Designing a minibinder for a LysR substrate-binding domain

Our target was a protein from Bacteroidota that contains a LysR substrate-binding domain. The sequence shown may be just one domain of it.

Target sequence: MIDGLEKGILDIIITPQIVTNPLITFEAFFKETIILIGGKDMDRQAFDHLLKTADYPTIETWLQQQKWYGTTGDMEHLRKFWQLNFNKYPDFRPNYIVPNINSIVRCLSSGKGLAIVPDFLCKNEIENGSVQLLWKGHKPLVNKLYFATRKKNSHLKKSL

The starting binder, 63 residues long: MTDEQLELFTELVKKRNPFAKVIRKYPGHDSFIIITPRNMSPSETSRTKRFMRKLLREILRNS

Co-folded model of the target and the binder:
């Protein structure tokens, strides 16, 4: 892949990985953190106390007992979050599947419930308190993509 | 970002840049690879990156 940039048969690559290469420039293109959000009225103190124990089986059980919203995906974010933090697949599916994050935000802003979503889709609602960022997980799930391109003067380098 | 969103992104990039080759999404590592025509000028490269950023924002806004 990077070899194609060096050889001049590729102009732009989108990649999740940066490597050290003197002929290649990497530039941020996309970043998301997959986070657990809760409704305005979720009992944050009980959950925060539970998190401090680092008793992940108990944390998982507490989360499974809540009402869950999901988007029209294949549960990709929920499964990845669960695997990363609990080393297993979730034993449940969301109680409600809604078409987009704005529908989740409306449902959560008026009550209780949980969802696992990309942070950029609900940034304003977290800032204004309509929903709560409850947990980024024990191990944050961060997805990044970069542009990789040849440096401008790399076409002029001679073979040695 | 979902596989369906990446596929839509790829289709629309190719529509704007019909000579662009898209090898594929790299399964198992969530890698994404776009090949564009060889030897784009710096200004063409910059415009293509700006288009891709705008396109991604529009796709994500509709999710």
């Amino acid at each position: 892949m990077i070899d194609g940039l060096e050889k001049g048969i590729l102009d732009i690559i989108i990649t999740p990985q940066i490597v050290t290469n003197p002929l290649i420039t990497f530039e941020a293109f996309f970043k998301e953190t997959i986070i657990l959000i809760g409704g305005k009225d979720m009992d944050r103190q009980a959950f925060d106390h539970l998190l401090k124990t680092a008793d992940y089986p108990t944390i998982e059980t507490w989360l499974q007992q809540q009402k869950w919203y999901g988007t029209t995906g294949d549960m990709e974010h929920l499964r990845k979050f669960w695997q990363l933090n609990f080393n297993k697949y979730p034993d449940f599916r969301p109680n409600y599947i809604v078409p987009n994050i704005n529908s989740i935000v409306r449902c959560l802003s008026s009550g209780k419930g949980l969802a696992i979503v990309p942070d950029f889709l609900c940034k304003n609602e977290i800032e204004n308190g309509s929903v709560q960022l409850l947990w980024k997980g024990h191990k944050p799930l961060v997805n990044k993509l970069y542009f990789a391109t040849r440096k401008k003067n790399s076409h002029l380098k001679k073979s040695l | 970002m979902t596989d369906e969103q990446l596929e839509l992104f790829t289709e629309l990039v190719k529509k704007r840049n019909p000579f662009a080759k898209v090898i594929r999404k790299y399964p198992g590592h969530d890698s994404f690879i776009i090949i564009t025509p060889r030897n784009m000028s710096p200004s063409e490269t910059s415009r293509t990156k700006r288009f891709m950023r705008k396109l991604l924002r529009e796709i994500l806004r509709n999710s």

The site was largely hydrophobic. On the target, a strand carrying Asp11, Ile12 and Ile14 ran beside the binder's second strand, while Glu27, Phe29, Phe30, Phe120 and Phe147 faced the binder's second helix. All the structures and changes in binding that follow came from computation, with nothing measured. A script chose the substitutions, and each design was compared with the best so far, which I will call the template.

Design 1. We begin with isoleucine 35 to lysine, threonine 36 to arginine, proline 37 to histidine and methionine 52 to glutamine. Ile35 had rested on the target's Leu10, and Met52 on its Phe29 and Phe147; the other two only grazed the region around Asp11. The calculation strongly disfavored this design. It found no reliable placement for the binder, perhaps because polar side chains had replaced hydrophobic ones at both the strand and the helix.

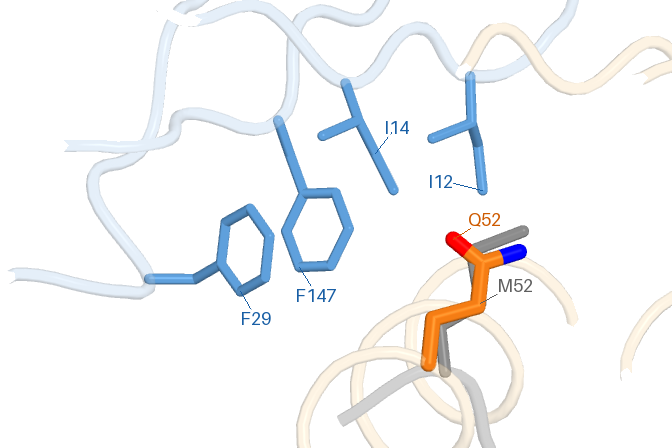
Methionine 52 to glutamine near the target's Phe29 and Phe147, with the old side chain gray, the new one orange and target residues blue. The close-ups each come from a single predicted structure, whose polar contacts are dashed; the text counts only contacts that most of the models share.

Design 2. Next came methionine 1 to tyrosine, isoleucine 23 to histidine, phenylalanine 32 to aspartate and methionine 40 to glutamine. The old residues had touched, respectively, the target's Phe30 and Glu32, Met1, Ile14, and Asp11 and Ile12. This was a far poorer predicted binder. Its position was again uncertain. Burying an aspartate against Ile14 would be costly, though any of the four could have contributed.

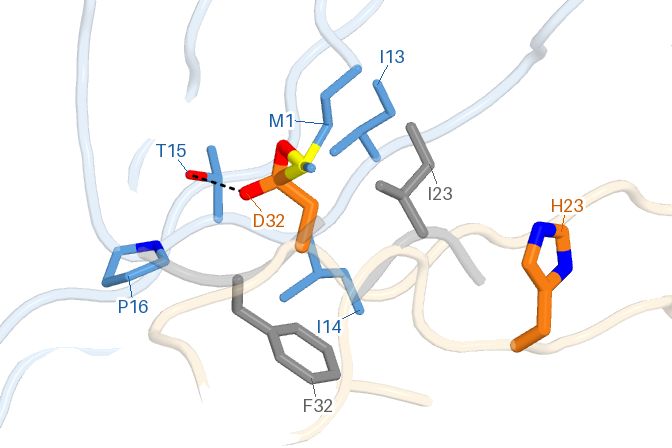
Phenylalanine 32 to aspartate and isoleucine 23 to histidine, near the target's Met1 and Ile14.

Design 3. Here the only substitution was methionine 52 to isoleucine, at the helix position lying against the target's Phe29 and Phe147. The calculation had no real preference, so the template stayed. Ile52 kept Phe147 and exchanged Phe29 for Ile14, suggesting that this patch could accommodate more than one hydrophobic shape.

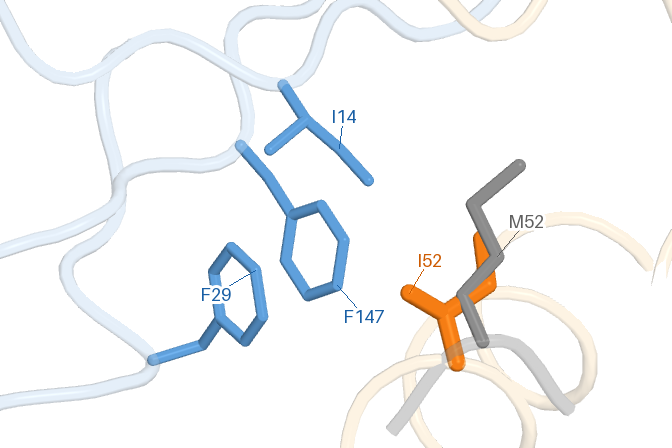
Methionine 52 to isoleucine among the target's Ile14, Phe29 and Phe147.

Design 4. This combined phenylalanine 9 to glutamate, asparagine 39 to aspartate, lysine 49 to histidine and arginine 53 to asparagine. Phe9 had covered the target's Ile14 and Phe29, and Asn39 had made a backbone hydrogen bond to Asp11. Lys49 and Arg53 had formed salt bridges with Glu27 and leaned on Phe147. Predicted binding was much poorer. No dependable arrangement emerged, plausibly because new negative charges faced hydrophobic residues and Asp11 while Glu27 lost its partners.

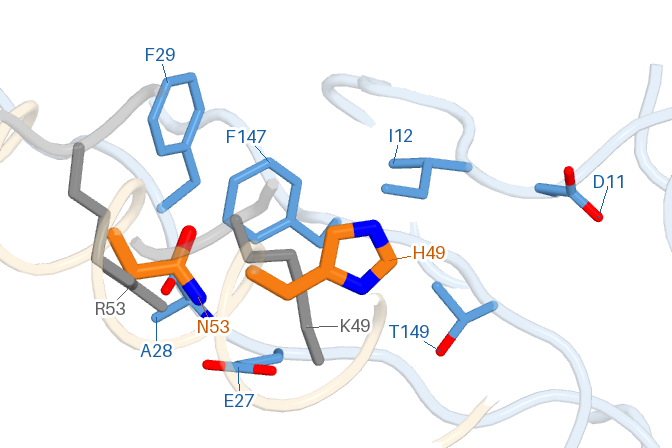
Arginine 53 to asparagine and lysine 49 to histidine, near the target's Glu27, Phe29 and Phe147.

Design 5. The substitutions were phenylalanine 32 to methionine, isoleucine 34 to leucine, lysine 49 to glutamine and arginine 53 to tyrosine. The first two positions had contacted the target's Ile14, and the last two its Glu27 and Phe147. The design was disfavored by the calculation. Met32 and Leu34 made backbone hydrogen bonds with the target's Ile14 and Ile12, but Gln49 and Tyr53 offered only packing. Leaving Glu27 without any salt bridge may have outweighed the strand pairing.

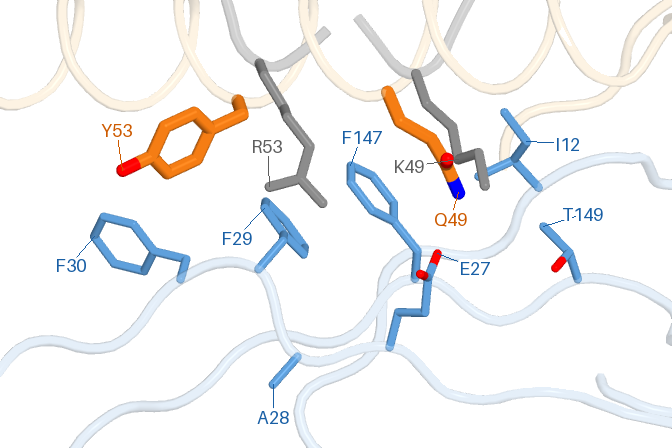
Lysine 49 to glutamine and arginine 53 to tyrosine, near the target's Glu27, Phe29 and Phe147.

Design 6. Now isoleucine 34 to leucine was tried alone, where the old side chain had touched the target's Ile14. It was about as good a predicted binder as the template, which remained in place. Leu34 turned to the target's Ile12, while the binder's Met40 lost that residue and its hydrogen bond to Asp11, so gains and losses may have canceled.

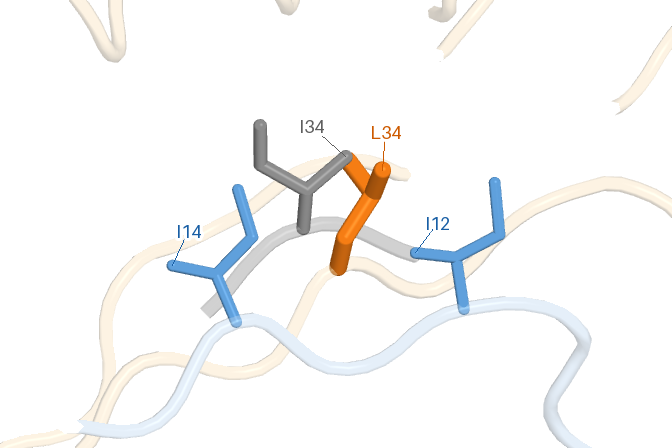
Isoleucine 34 to leucine beside the target's Ile12 and Ile14.

Design 7. This one carried phenylalanine 32 to leucine, isoleucine 33 to alanine, isoleucine 34 to leucine and threonine 48 to isoleucine. Positions 32 and 34 had met the target's Ile14, position 33 its Met1, and position 48 its Ile12. Neither design nor template was clearly favored, and the template stood. The binder shifted, pairing its backbone with the target's Asp11, Ile12 and Ile14 and setting Ala33 on Leu10. Ile48 scarcely reached Ile12, which may have offset the gain.

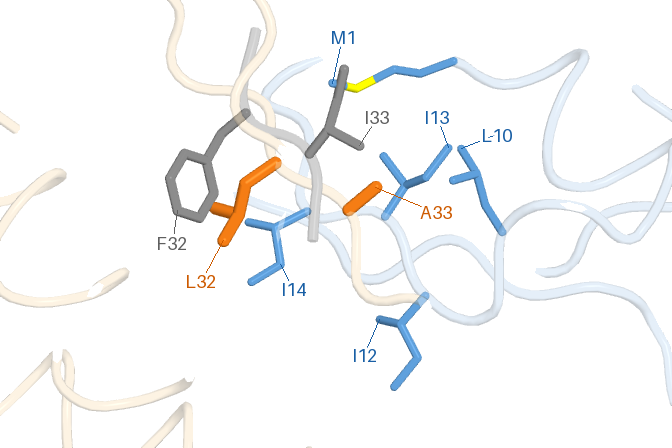
Phenylalanine 32 to leucine and isoleucine 33 to alanine, near the target's Met1, Leu10 and Ile14.

Design 8. We turn to methionine 40 to isoleucine. This loop residue had lain against the target's Asp11 and Ile12, with a backbone hydrogen bond to Asp11. The result was a poorer predicted binder. Ile40 retained only the packing on Asp11. A side chain that branches right beside the backbone may have suited this loop badly.

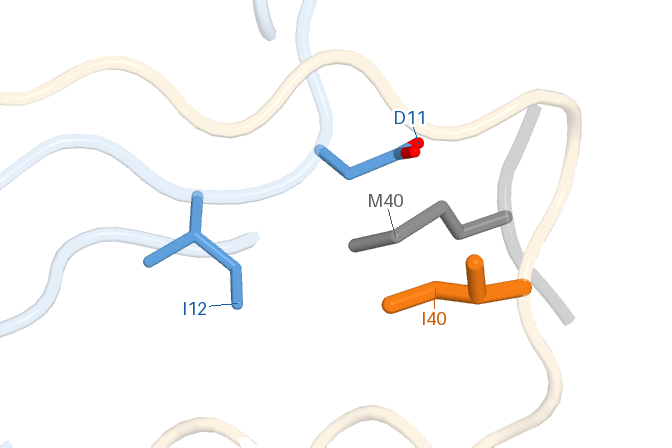
Methionine 40 to isoleucine next to the target's Asp11 and Ile12.

Design 9. Here we had aspartate 30 to glycine, phenylalanine 32 to leucine, isoleucine 34 to leucine and arginine 38 to aspartate. Asp30 had brushed the target's Pro16, Lys80 and Leu145, Phe32 and Ile34 had contacted Ile14, and Arg38 had rested on Ile9. The calculation was essentially indifferent, leaving the template unchanged. Both leucines still covered Ile14. Gly30 and Asp38 made little or no contact, so those positions seemed peripheral.

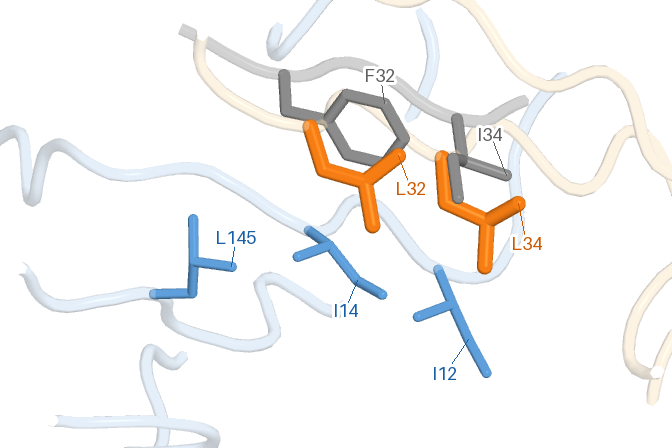
Phenylalanine 32 to leucine and isoleucine 34 to leucine, near the target's Ile12 and Ile14.

Design 10. The substitutions were serine 31 to threonine, isoleucine 33 to alanine, methionine 40 to leucine and leucine 56 to tyrosine. The old residues had touched, in order, the target's Pro16, Met1, Asp11 and Ile12, and Phe29 and Phe30. The calculation favored this design, and it became the template. The binder shifted: Thr31 met the target's Met1 and Thr15, Ala33 met Leu10, Leu40 stayed on Asp11, and Tyr56 added Leu145 to the two phenylalanines. The binder's Ile34 also gained backbone pairing with Ile12. A small alanine may have let the strands approach while tyrosine covered more surface, but the credit belonged to the group.

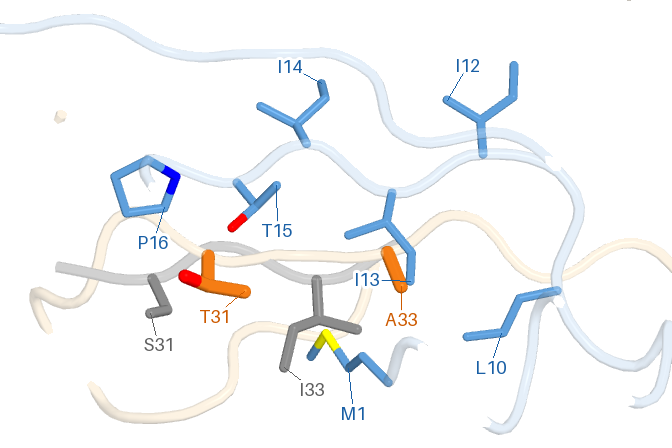
Isoleucine 33 to alanine and serine 31 to threonine, near the target's Met1, Leu10, Thr15 and Pro16.

Design 11. Asparagine 62 to threonine altered the end of the second helix, which had only skimmed the target's Asn100. Predicted binding hardly moved, and the template was kept. Thr62 was just as marginal, so there was probably little to gain or lose.

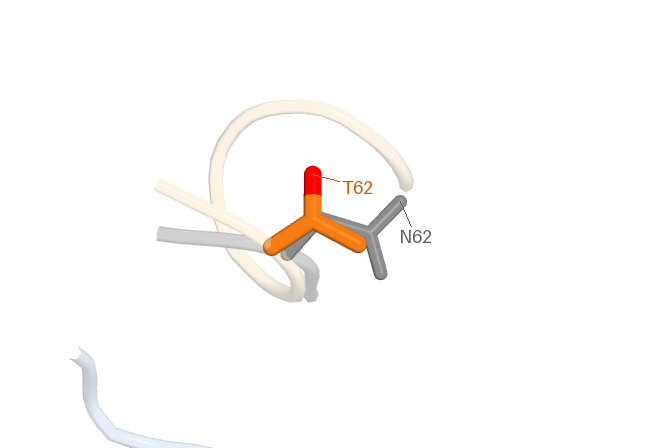
Asparagine 62 to threonine, with no target residue near enough to draw.

Design 12. Next were threonine 31 to histidine, isoleucine 34 to valine, tyrosine 56 to glutamate and arginine 57 to lysine. Thr31 had contacted the target's Met1 and Thr15, and Ile34 had paired with Ile12. Tyr56 had covered Phe29, Phe30 and Leu145, with Arg57 also on Phe30. This combination was heavily disfavored by the calculation. Val34 preserved the pairing and His31 moved toward Pro16, but Lys57 had no lasting contact. Glu56 lost Leu145 and put a charge against the phenylalanines, a likely source of the penalty.

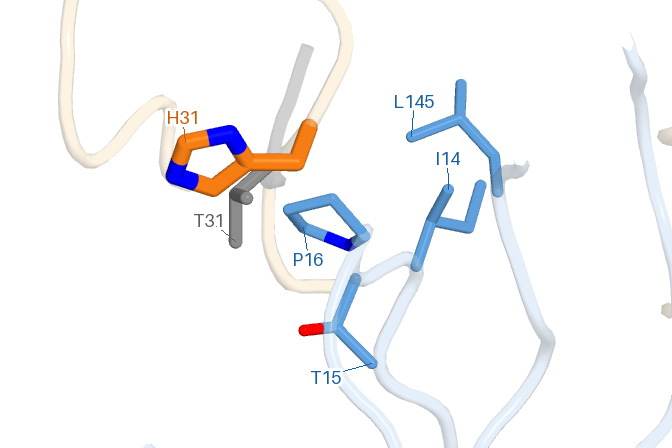
Threonine 31 to histidine near the target's Thr15 and Pro16.

Design 13. This brought aspartate 30 to tyrosine, alanine 33 to leucine, isoleucine 35 to tryptophan and tyrosine 56 to valine. Asp30 had been at the fringe, Ala33 and Ile35 on the target's Leu10, and Tyr56 across Phe29, Phe30 and Leu145. A poorer predicted binder resulted. Tyr30 stayed marginal, Leu33 added the target's Met1 and Ile13, and Trp35 moved to Ile9, hydrogen bonding to its backbone. Val56 reached only Phe29, so lost coverage there, or crowding along the strand, may have been responsible.

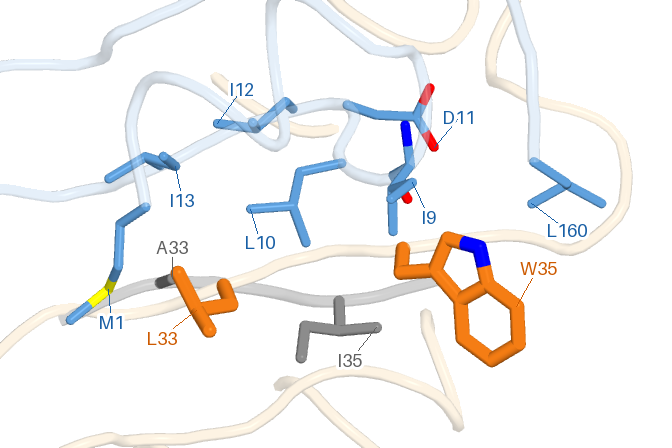
Alanine 33 to leucine and isoleucine 35 to tryptophan, near the target's Met1, Ile9, Leu10 and Ile13.

Design 14. Arginine 57 to lysine was then tested by itself, at a position resting on the target's Phe30. The calculation rated it about level with the template, which was retained. Lys57 lay against Phe30 and Phe120, suggesting that this substitution alone did not explain design 12.

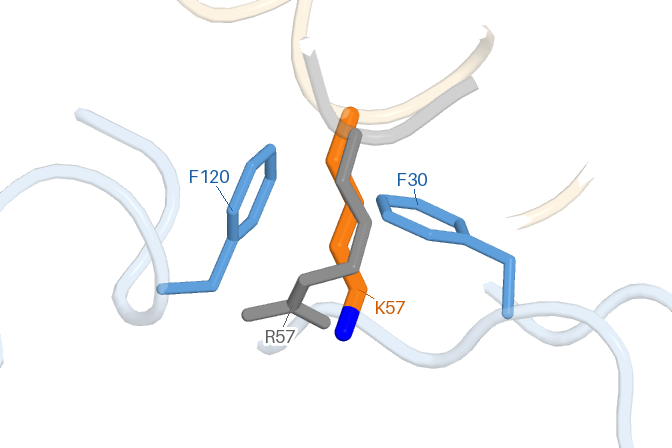
Arginine 57 to lysine beside the target's Phe30 and Phe120.

Design 15. Isoleucine 34 to leucine returned, now in a template where Ile34 paired through its backbone with the target's Ile12. This was a better predicted binder and took over as template. Leu34 extended the pairing to Asp11 and packed against Ile12, while the binder's Asn39 gained a hydrogen bond to Asp11 and contact with Lys158. The same substitution had been neutral in design 6, so its value apparently depended on the changes from design 10.

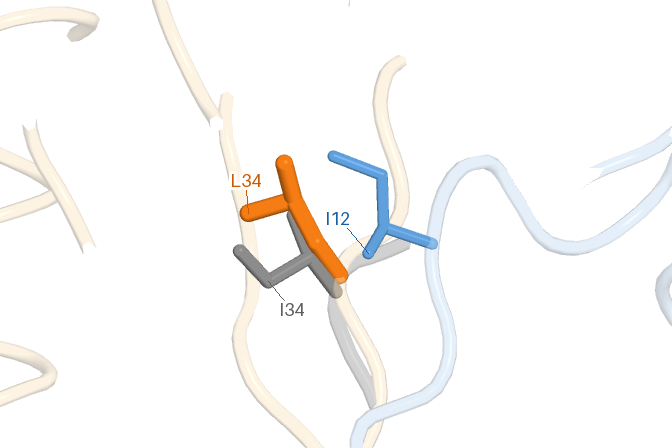
Isoleucine 34 to leucine against the target's Ile12.

Design 16. The substitutions were isoleucine 35 to methionine, threonine 45 to isoleucine, arginine 53 to alanine and arginine 57 to proline. Ile35 had touched the target's Leu10, Thr45 its Ile12, and Arg57 its Phe30. Arg53 had bonded to Glu27 and the Ala28 backbone while lying on Phe29 and Phe147. The calculation favored the set, making it the new template. Met35 added Ile9, Ile45 stayed on Ile12, Ala53 kept both phenylalanines, and Pro57 met Phe30 and Phe120. Better hydrophobic packing may have repaid the lost salt bridge, especially as Lys49 still served Glu27. Proline usually strains a helix, and its own contribution was not isolated.

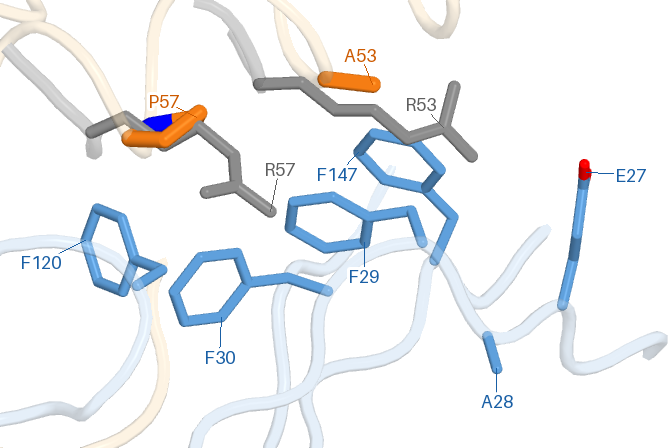
Arginine 53 to alanine and arginine 57 to proline, near the target's Glu27, Phe29, Phe30, Phe120 and Phe147.

Design 17. This combined methionine 35 to phenylalanine, threonine 36 to arginine, leucine 40 to methionine and alanine 53 to arginine. Met35 had contacted the target's Ile9 and Leu10, Thr36 and Leu40 had hydrogen bonded to Asp11, and Ala53 had sat on Phe29 and Phe147. It was disfavored by the calculation. Phe35 and Met40 kept their predecessors' contacts, and Arg53 restored the salt bridge to Glu27. However, Arg36 lost its hydrogen bonds to Asp11, and the binder's Thr31 lost its bond to Thr15, which may have mattered more.

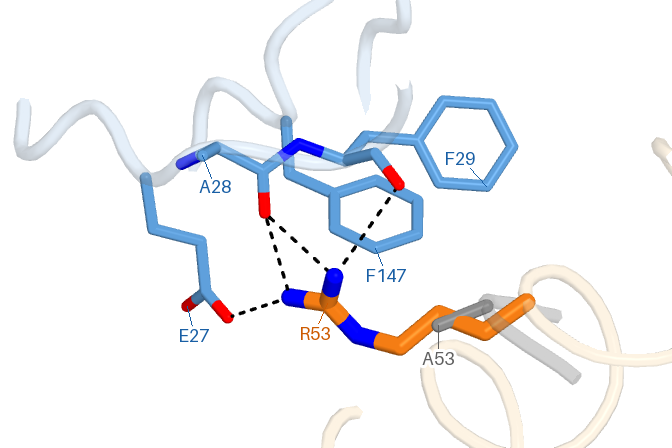
Alanine 53 to arginine near the target's Glu27, Ala28, Phe29 and Phe147.

The best overall was design 16, which carried forward the substitutions of designs 10 and 15. It was a far better predicted binder than the start, with a confidently modelled interface.

Final sequence: MTDEQLELFTELVKKRNPFAKVIRKYPGHDTFALMTPRNLSPSEISRTKRFMAKLYPEILRNS

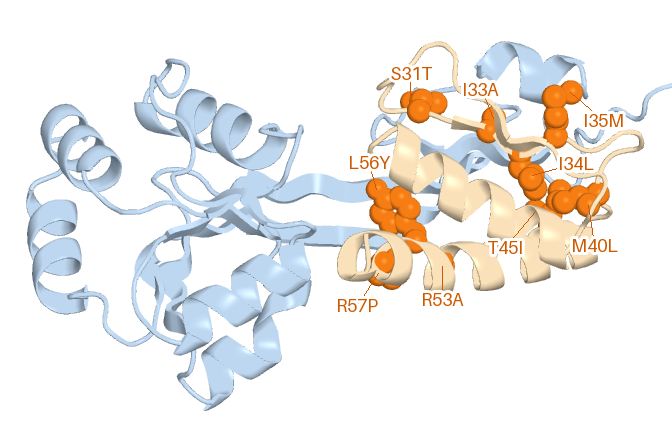
The final complex, with the target pale blue, the binder pale orange and side chains that differ from the start as orange spheres.

So what did this target want? The predictions favored a binder strand paired with the target's Asp11, Ile12 and Ile14, carrying phenylalanine or leucine at 32, a small residue at 33, leucine at 34 and a hydrophobic side chain at 35. In the following loop, the best design's Thr36, Asn39 and Leu40 all hydrogen bonded to the target's Asp11.

Along the binder's helix, the predictions favored hydrophobic residues at 45 and 52 for the target's Ile12 and Ile14, and a broad tyrosine at 56 for Phe29, Phe30 and Leu145. Positions 53, 57 and 60 completed the cover over the phenylalanines. Lys49 supplied a partner for the target's Glu27, and arginine at 53 was dispensable alongside it.

The things to avoid, according to the predictions, were isoleucine at 40 and combinations that put charges on the hydrophobic patches, shrank residue 56, placed arginine at 36 or left Glu27 unpaired. Most of these preferences came from grouped substitutions, so they were firmer for the combinations than for any single residue.